Q: A phenylalanine sits among leucines, isoleucines and charged residues on the helices near this target's C-terminus. What is the protein, and what is paired with it?

A: It is a bacterial HEAT repeat domain-containing protein, or possibly one domain of it, and the binder is a nanobody. All structures here are computed, and each outcome rests on a predicted interface score, not a measurement.

Q: Both chains are numbered sequentially, with no antibody scheme. The target reads: MHFWVVQNKTVPNEILEELTNSDEWRVRHMIASKNKITETIQKKLAIDREVLVRSSIARNKKVKLSVLLLLINDEDEEIRNMAKERIFKGEYNE

The starting nanobody reads: QVQLVESGGGLVQAGASLRLSCAASGSDTSFSPILNGWYRQAPGKQRELVAAILDIIDAENYADSVKGRFTISRDRAKNMVYLQMNSLKPEDTAVYYCNFVYMYGGRVGRSWGQGTQVTVSS

Structure prediction before any mutation:
């Protein structure tokens, strides 16, 4: 069960990257909400097939500008709007 | 890397217009604009967004206090950003700063201008 592994605060980023390939969207969703994930993980989850995973990236407190730029063209309107608002307000990491 | 020079500020009466200009330049011109905008800071207040253009989708954003009075525009060929300020009010008095966010070599860069003073007397 990968879900409780993802809840661990000290999980190495290499393990998180492997878990981004989980078929269980709830695992990927949990990773998307973590503050200590790399830009590479953020970018991968920003194009995830599950809208809830991408939405979690759009709301991530440590999201990079480069990742928000992927989301301004997302198929989901709420995700596009959130990404644009955060870019304009400067609510992102560089 | 990218240097910004503002111009067009000054002292005007309430109801007047001013046009601010911001020229972006640098020793290397292979940067890609992301977000170009104007911010302002009045004495004793925090710097606030006035208007900005998100380059990729040409989306514009304005502070509520300036909607309908201010218009942002740009000239991509000249790397210029403009702020047309109409119906100026005393509360628009501030130092106005140009800001460019850009991509260069796969990295995000940010530059601020030195600021230009706008003073609106009643």
């Amino acid at each position: 069960m990968h879900f409780w592994v993802v809840q661990n605060k000290t999980v190495p980023n290499e393990i998180l990257e492997e878990l981004t390939n989980s078929d269980e969207w709830r695992v990927r969703h949990m990773i998307a909400s973590k503050n200590k994930i790399t830009e590479t993980i953020q970018k991968k989850l920003a194009i995830d097939r599950e809208v809830l995973v991408r939405s979690s990236i759009a709301r991530n407190k440590k999201v990079k500008l480069s990742v928000l730029l992927l989301l301004i063209n997302d198929e989901d309107e709420e995700i596009r709007n959130m990404a644009k608002e955060r870019i304009f307000k400067g609510e992102y990491n560089e | 890397q990218v240097q910004l020079v503002e111009s067009g500020g000054g002292l005007v009466q309430a109801g007047a217009s001013l046009r601010l200009s911001c020229a972006a330049s640098g020793s290397d011109t292979s940067f890609s604009p992301i977000l170009n905008g104007w911010y302002r800071q009045a004495p004793g207040k925090q710097r606030e967004l006035v208007a900005a253009i998100l380059d990729i989708i040409d989306a514009e954003n304005y502070a509520d206090s300036v909607k309908g009075r201010f218009t942002i525009s740009r000239d991509r060929a000249k790397n210029m950003v403009y702020l047309q300020m109409n119906s100026l009010k005393p509360e628009d008095t501030a130092v106005y700063y140009c800001n460019f966010v850009y991509m260069y070599g796969g990295r995000v860069g940010r530059s601020w201008g030195q600021g230009t003073q706008v003073t609106v007397s009643s």

The first trial puts leucine in place of Ala52, glutamine in place of Ile57 and tyrosine in place of Ala59, all in CDR2. What happens?

A: The start has no reliable pose, so the old contacts are unknown. Predicted binding is improved, and this becomes the parent sequence. Leu52 meets the target's Ile87 and Phe88. Gln57 hydrogen-bonds to target Asn73 and the Ile72 backbone, and both it and Tyr59 lie against target Lys84. No single change can take the credit.

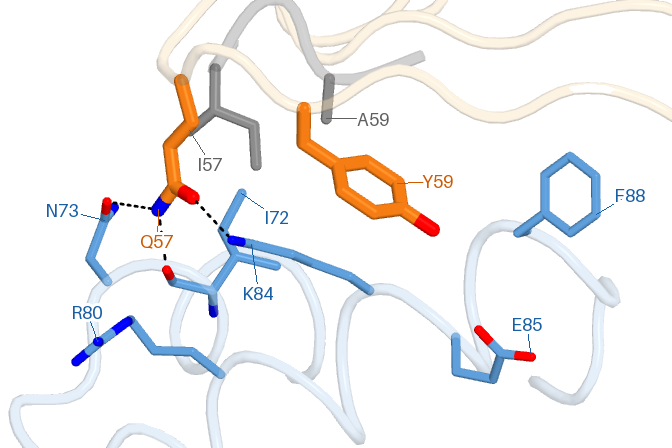
Glutamine for Ile57 and tyrosine for Ala59 near target Ile72, Asn73, Lys84 and Phe88, with old side chains gray, new ones orange and target residues blue. Here and below, any dashes link polar atoms that lie close in one sampled model; the description keeps to bonds found in a majority of the models.

Q: What about alanine in place of Ile56, a CDR2 residue resting on target Ile72?

A: It is superior by the score and is kept. Ala56 has no consistent contact and Gln57 loses its backbone bond, but in CDR3, Met103 reaches target Leu69 and the Gly106 backbone bonds to target Lys43. Less bulk may let the nanobody settle differently.

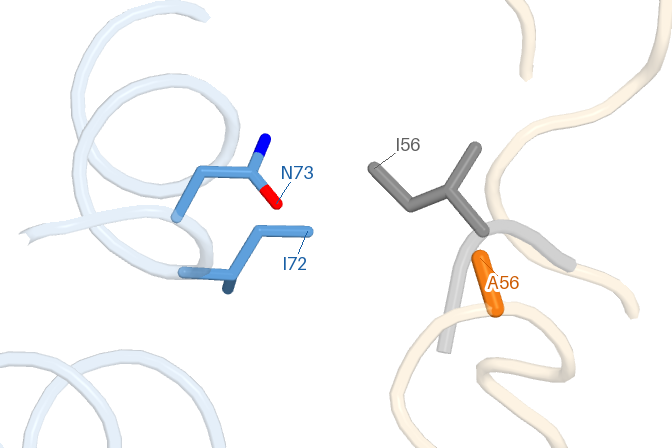
Alanine for Ile56, beside target Ile72 and Asn73.

Q: Next come phenylalanine in place of Ile34 and arginine in place of Leu35, both in CDR1, with glycine in place of Leu54 in CDR2.

A: Ile34 touches target Leu69 and Ile72, Leu35 grazes Ile87, and Leu54 leans on Lys84. Predicted affinity decreases sharply, and no dependable pose remains. Added bulk, a charge near nonpolar surface or lost packing could each be responsible.

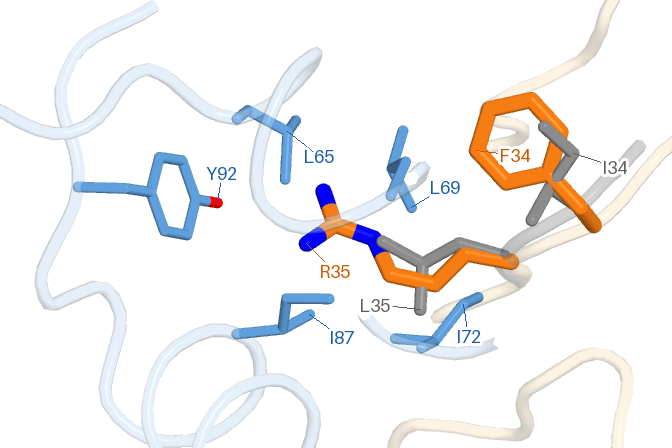
Phenylalanine for Ile34 and arginine for Leu35, laid onto the parent's pose near target Leu69, Ile72 and Ile87.

Q: And isoleucine in place of Gln57, which currently has no lasting target contact?

A: That is expected to be a much weaker binder. Ile57 touches target Ile72 and Lys84, but the nanobody's Leu54, Met103 and Gly106 lose contacts. A branched, nonpolar side chain may seat the loop differently.

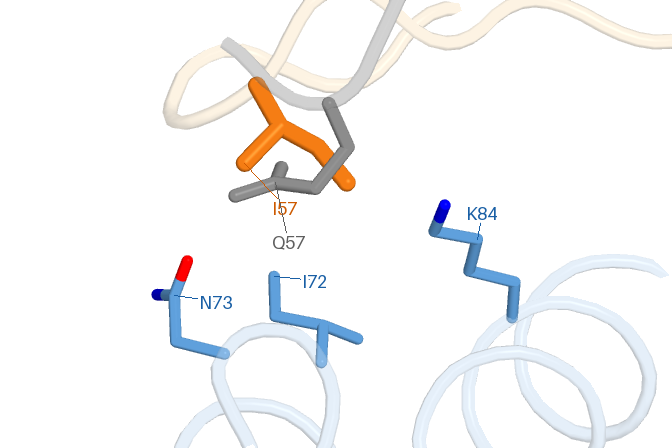
Isoleucine for Gln57, near target Ile72, Asn73 and Lys84.

Q: Suppose there is tyrosine in place of Gln57, methionine in place of Asn61 and histidine in place of Met103?

A: Gln57 has no steady partner, CDR2's Asn61 lies against target Phe88, and Met103 covers target Leu69. The variant is far inferior by the score. It cannot be placed with confidence, so contacts offer no explanation.

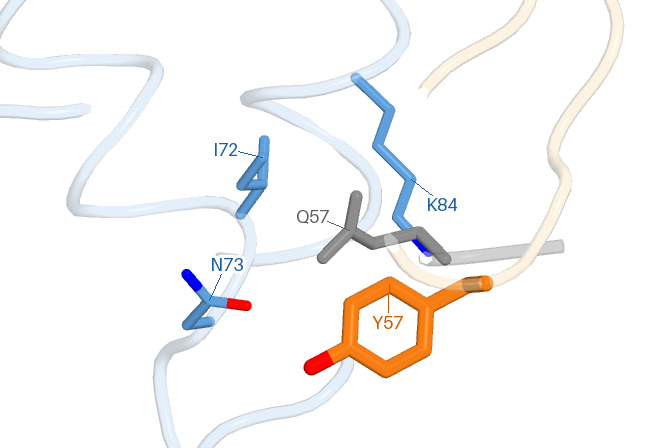
Tyrosine for Gln57, laid onto the parent's pose near target Ile72, Asn73 and Lys84.

Q: How about valine in place of Gln57, glutamate in place of Tyr59 and glycine in place of CDR3's Arg107?

A: Of these, only Tyr59 has a steady contact, with target Lys84. Predicted binding is reduced. Glu59 forms a salt bridge with that lysine, Val57 only brushes the target, and Gly107 makes no lasting contact. The pose shifts: the nanobody's Leu35 and Leu54 reach target Phe88, framework Leu49 leaves it, and Met103 and Gly106 lose their partners. The charge pair apparently cannot compensate.

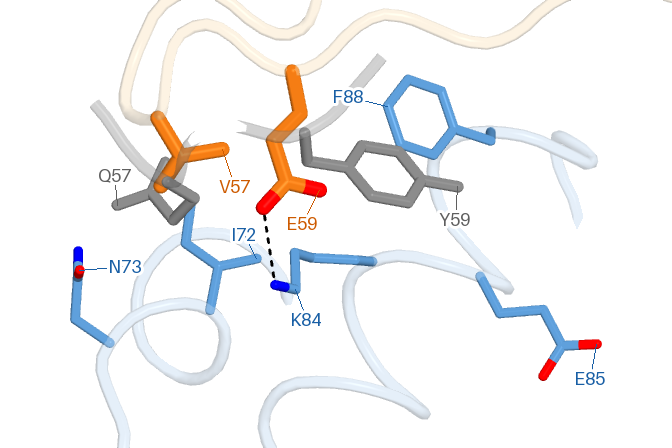
Glutamate for Tyr59 and valine for Gln57, near target Ile72, Asn73, Lys84 and Phe88.

Q: Another trial has tyrosine in place of Leu54, isoleucine in place of Gln57 and tryptophan in place of Asn61.

A: Leu54 meets target Lys84, Asn61 meets Phe88, and Gln57 holds nothing consistently. Predicted affinity decreases greatly, leaving no trustworthy pose. The rings may crowd the interface, but Ile57 is already costly alone.

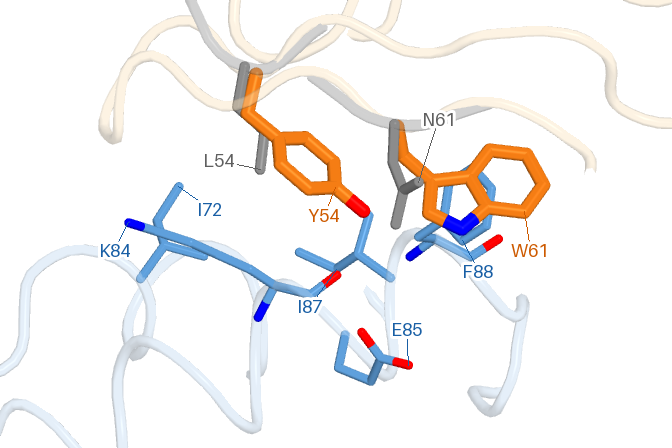
Tyrosine for Leu54 and tryptophan for Asn61, laid onto the parent's pose near target Lys84, Ile87 and Phe88.

Q: What does tyrosine in place of Gln57 do by itself?

A: The glutamine has no firm contact to lose, yet predicted binding is greatly reduced and the pose becomes uncertain. This change alone could account for the earlier result with Met61 and His103. The position may need a slender, polar side chain.

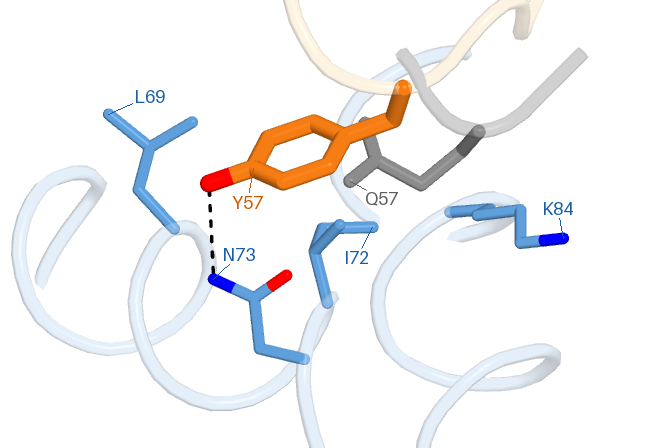
Tyrosine for Gln57, with target Leu69, Ile72, Asn73 and Lys84.

Q: And leucine in place of Tyr59, which lies along target Lys84?

A: By the score it is far inferior, with no convincing pose. A flat ring may suit the lysine's hydrocarbon stem better than leucine does.

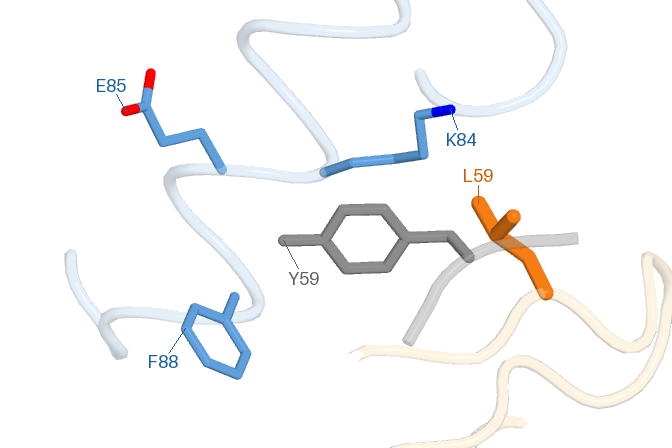
Leucine for Tyr59, near target Lys84, Glu85 and Phe88.

Q: What follows from valine in place of Ile34, which touches target Leu69 and Ile72?

A: Predicted affinity increases, and the change joins the parent sequence. Val34 keeps only Leu69, while the nanobody's Met103 gains target Leu70. Removing one carbon may let the neighboring CDR3 fit more closely.

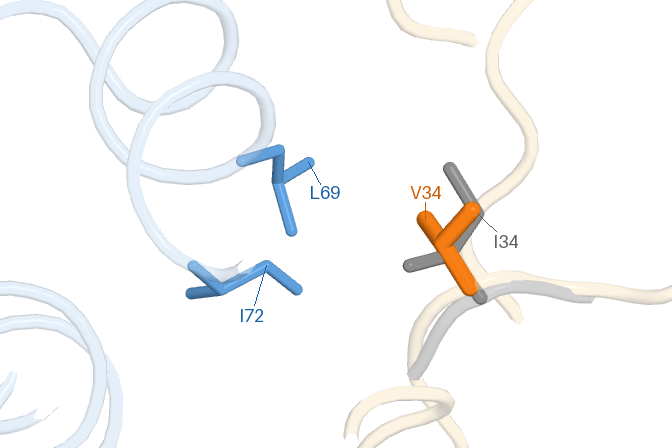
Valine for Ile34, beside target Leu69 and Ile72.

Q: In CDR3, what about leucine in place of Val101, which just grazes target Leu69?

A: A much weaker binder is expected. Leu101 reaches target Leu65 and Leu69, and the nanobody's Val108 also gains Leu69. However, Leu54, Ala56 and Met103 lose target Ile87, Ile72 and Leu70, respectively. The longer side chain may prop the surfaces apart.

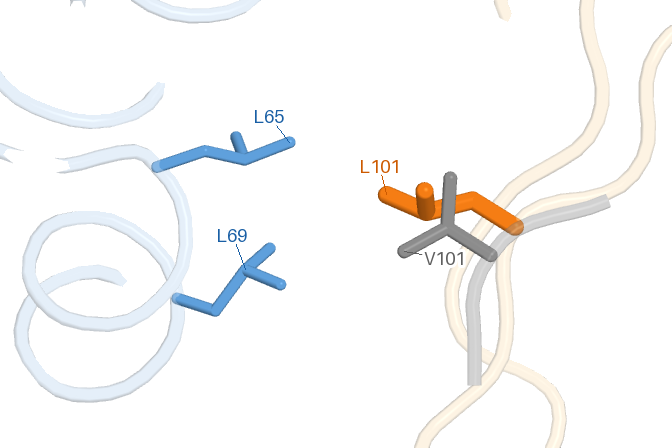
Leucine for Val101, beside target Leu65 and Leu69.

Q: Now take methionine in place of Leu35, isoleucine in place of Tyr59 and isoleucine in place of Val108.

A: Leu35 brushes target Ile87, Tyr59 rests on Lys84 and now hydrogen-bonds to Glu85, and Val108 touches Ser66. Predicted binding is sharply reduced. Met35 and Ile108 keep those partners, and Ile59 meets Lys84 and Phe88 but cannot bond to Glu85. The nanobody's Leu54, Ala56 and Met103 also lose contacts. Losing the tyrosine is a plausible cause, though it is not isolated here.

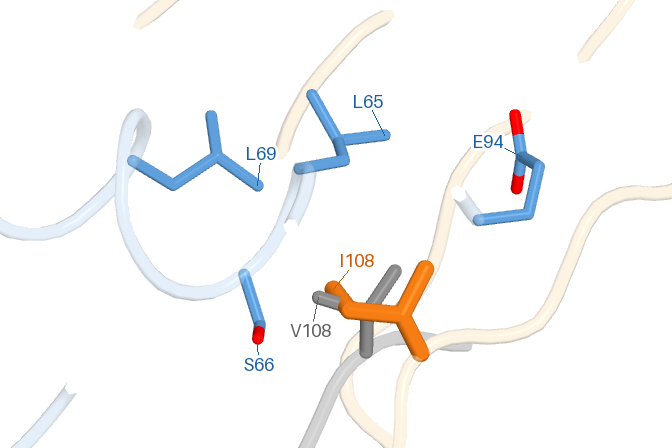
Isoleucine for Val108, near target Leu65, Ser66 and Leu69.

Q: What about isoleucine in place of Leu54, which sits against target Lys84 and Ile87?

A: This is expected to be a much stronger binder and becomes the parent sequence. Ile54 keeps both partners and adds target Ile72. The nanobody's Leu35 settles against Leu69 and Ile87, and Gln57 regains its bond to the Ile72 backbone. Branching nearer the backbone probably fits this space between helices better.

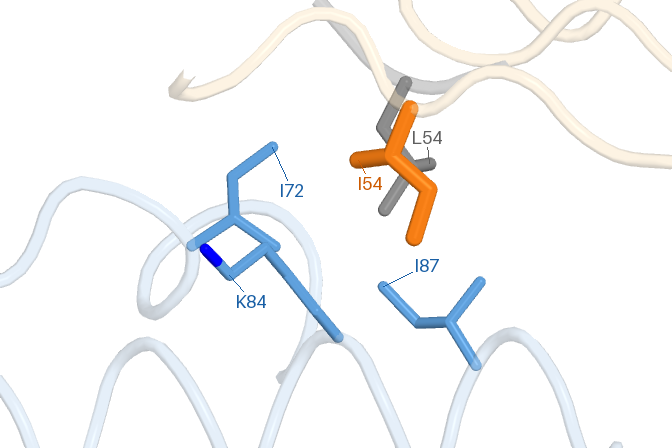
Isoleucine for Leu54, among target Ile72, Lys84 and Ile87.

Q: And asparagine in place of Arg110?

A: This CDR3 arginine hydrogen-bonds to target Tyr92 and forms a salt bridge with Glu94. Predicted affinity decreases steeply, and no reliable pose is left. Short, neutral asparagine probably cannot anchor that target loop.

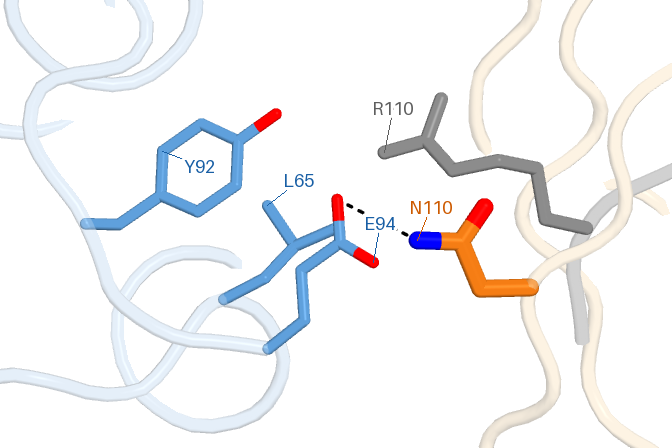
Asparagine for Arg110, near target Tyr92 and Glu94.

Q: How does alanine in place of Tyr59 fare?

A: The tyrosine now covers target Lys84 and Phe88 and bonds to Glu85. Alanine is far inferior by the score. It scarcely reaches Lys84, and the nanobody's Ile54, Ala56 and Gln57 lose contacts too, suggesting that the tyrosine steadies CDR2.

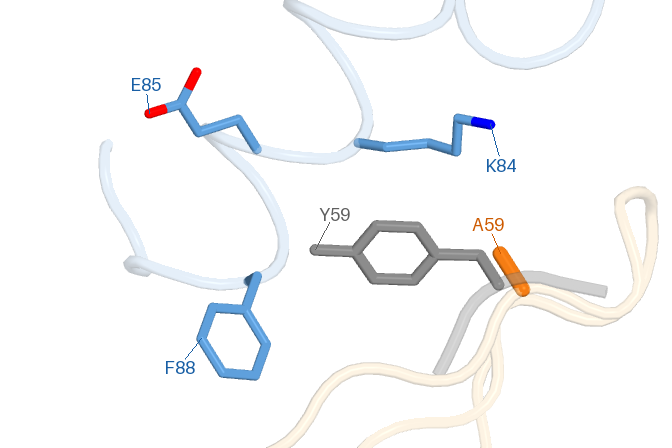
Alanine for Tyr59, near target Lys84, Glu85 and Phe88.

Q: What does isoleucine in place of Gln57 do in this parent sequence?

A: Here the glutamine hydrogen-bonds to target Asn73, Lys84 and the Ile72 backbone. Predicted binding is greatly reduced. Ile57 touches Ile72 and Lys84, but its side chain cannot make those bonds, which likely matters. The nanobody's Ile54, Ala56 and Tyr59 lose interactions as well.

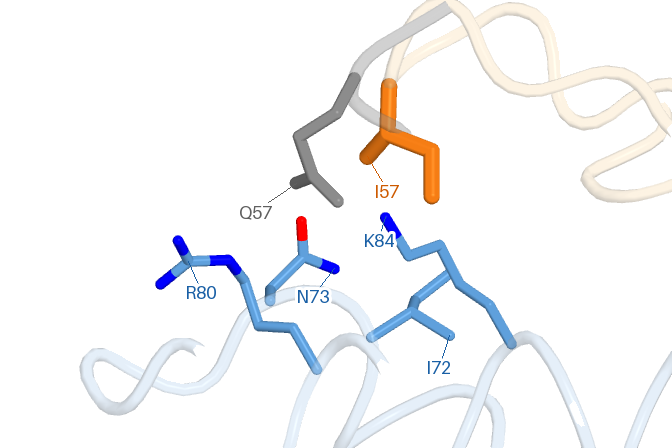
Isoleucine for Gln57, near target Ile72, Asn73, Arg80 and Lys84.

Q: And glutamine in place of Asn61, next to target Phe88?

A: Predicted affinity decreases a great deal. Gln61 still meets Phe88, but the nanobody's Ile54, Ala56 and Gln57 lose target Ile87, Ile72 and Lys84, respectively. The extra length may displace CDR2.

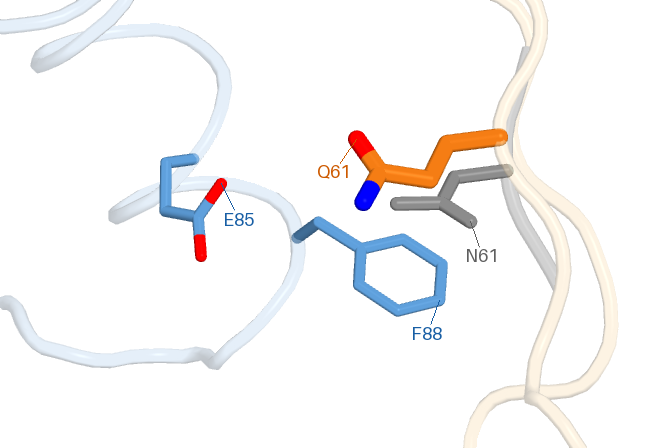
Glutamine for Asn61, beside target Glu85 and Phe88.

Q: Consider glutamine in place of Leu52, glycine in place of Ala56 and aspartate in place of Gly106.

A: Leu52 touches target Phe88, Ala56 touches Ile72, and the Gly106 backbone bonds to Lys43. The variant is inferior by the score. Gln52 keeps Phe88, and Asp106 keeps the bond and adds a salt bridge to Lys43. But Gly56 has no steady contact, and the nanobody's Ile54 and Tyr59 lose nonpolar contacts, which may outweigh the gain.

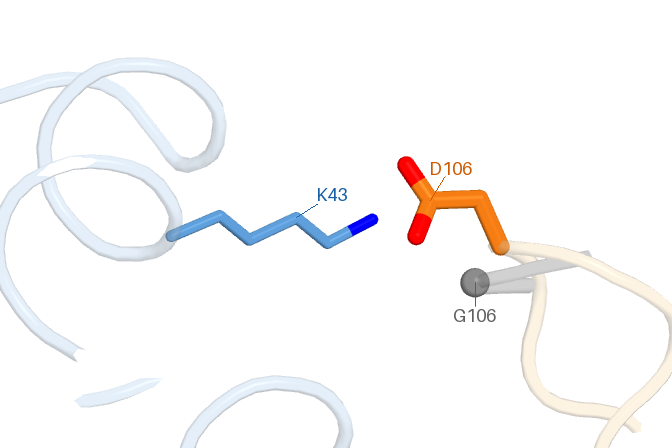
Aspartate for Gly106, beside target Lys43.

Q: What about leucine in place of Asp55, asparagine in place of Met103 and glycine in place of Val108?

A: Asp55, in CDR2, skims target Ile72, Met103 covers Leu69 and Leu70, and Val108 meets Ser66. This is expected to be a far weaker binder. None of the new residues holds a contact, and the nanobody's Val34, Leu35 and Ile54 lose some. Stripping nonpolar surface from CDR3 may contribute.

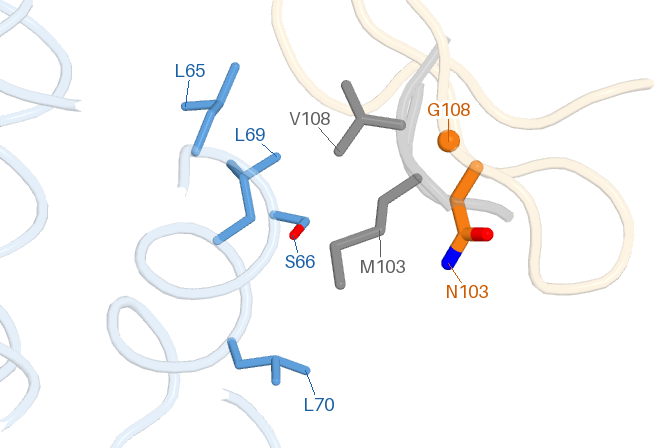
Asparagine for Met103 and glycine for Val108, near target Ser66, Leu69 and Leu70.

Q: Which design is best overall?

A: The one carrying Val34, Leu52, Ile54, Ala56, Gln57 and Tyr59. It is far superior to the start by the score, and its interface is predicted with confidence.

Its sequence is: QVQLVESGGGLVQAGASLRLSCAASGSDTSFSPVLNGWYRQAPGKQRELVALIIDAQDYENYADSVKGRFTISRDRAKNMVYLQMNSLKPEDTAVYYCNFVYMYGGRVGRSWGQGTQVTVSS

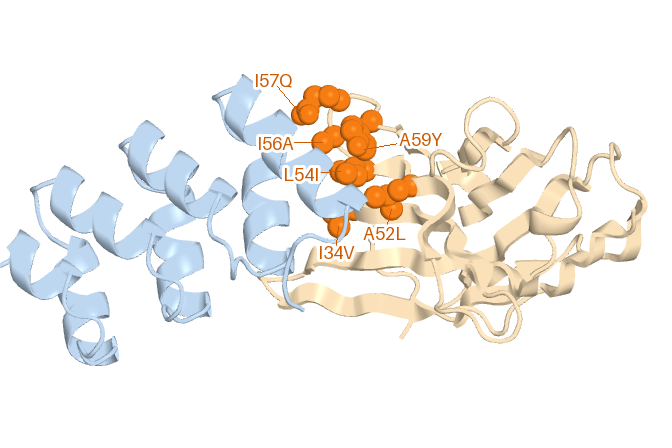
The final complex, with the target pale blue, the nanobody pale orange and side chains that differ from the start as orange spheres.

Q: What does this target want from a binder?

A: The predictions favor closely sized nonpolar side chains over the target's Leu69, Leu70, Ile72 and Ile87, supplied by the nanobody's Val34, Leu35, Ile54, Ala56 and Met103. Single changes support valine at 34, isoleucine at 54 and alanine at 56. Target Phe88 is surrounded by the nanobody's Leu49, Leu52, Tyr59 and Asn61.

They also favor polar groups with the right reach. Gln57 bonds to target Asn73, Lys84 and the Ile72 backbone, Tyr59 offers a ring to Lys84 and a hydroxyl to Glu85, and Arg110 holds Tyr92 and Glu94. The nanobody's Gly106 backbone meets target Lys43, and its Val108 meets Ser66.

They disfavor replacing Gln57, Tyr59 or Arg110, and lengthening Asn61 or Val101. A new contact or salt bridge is a poor bargain in these predictions when contacts elsewhere are lost with it.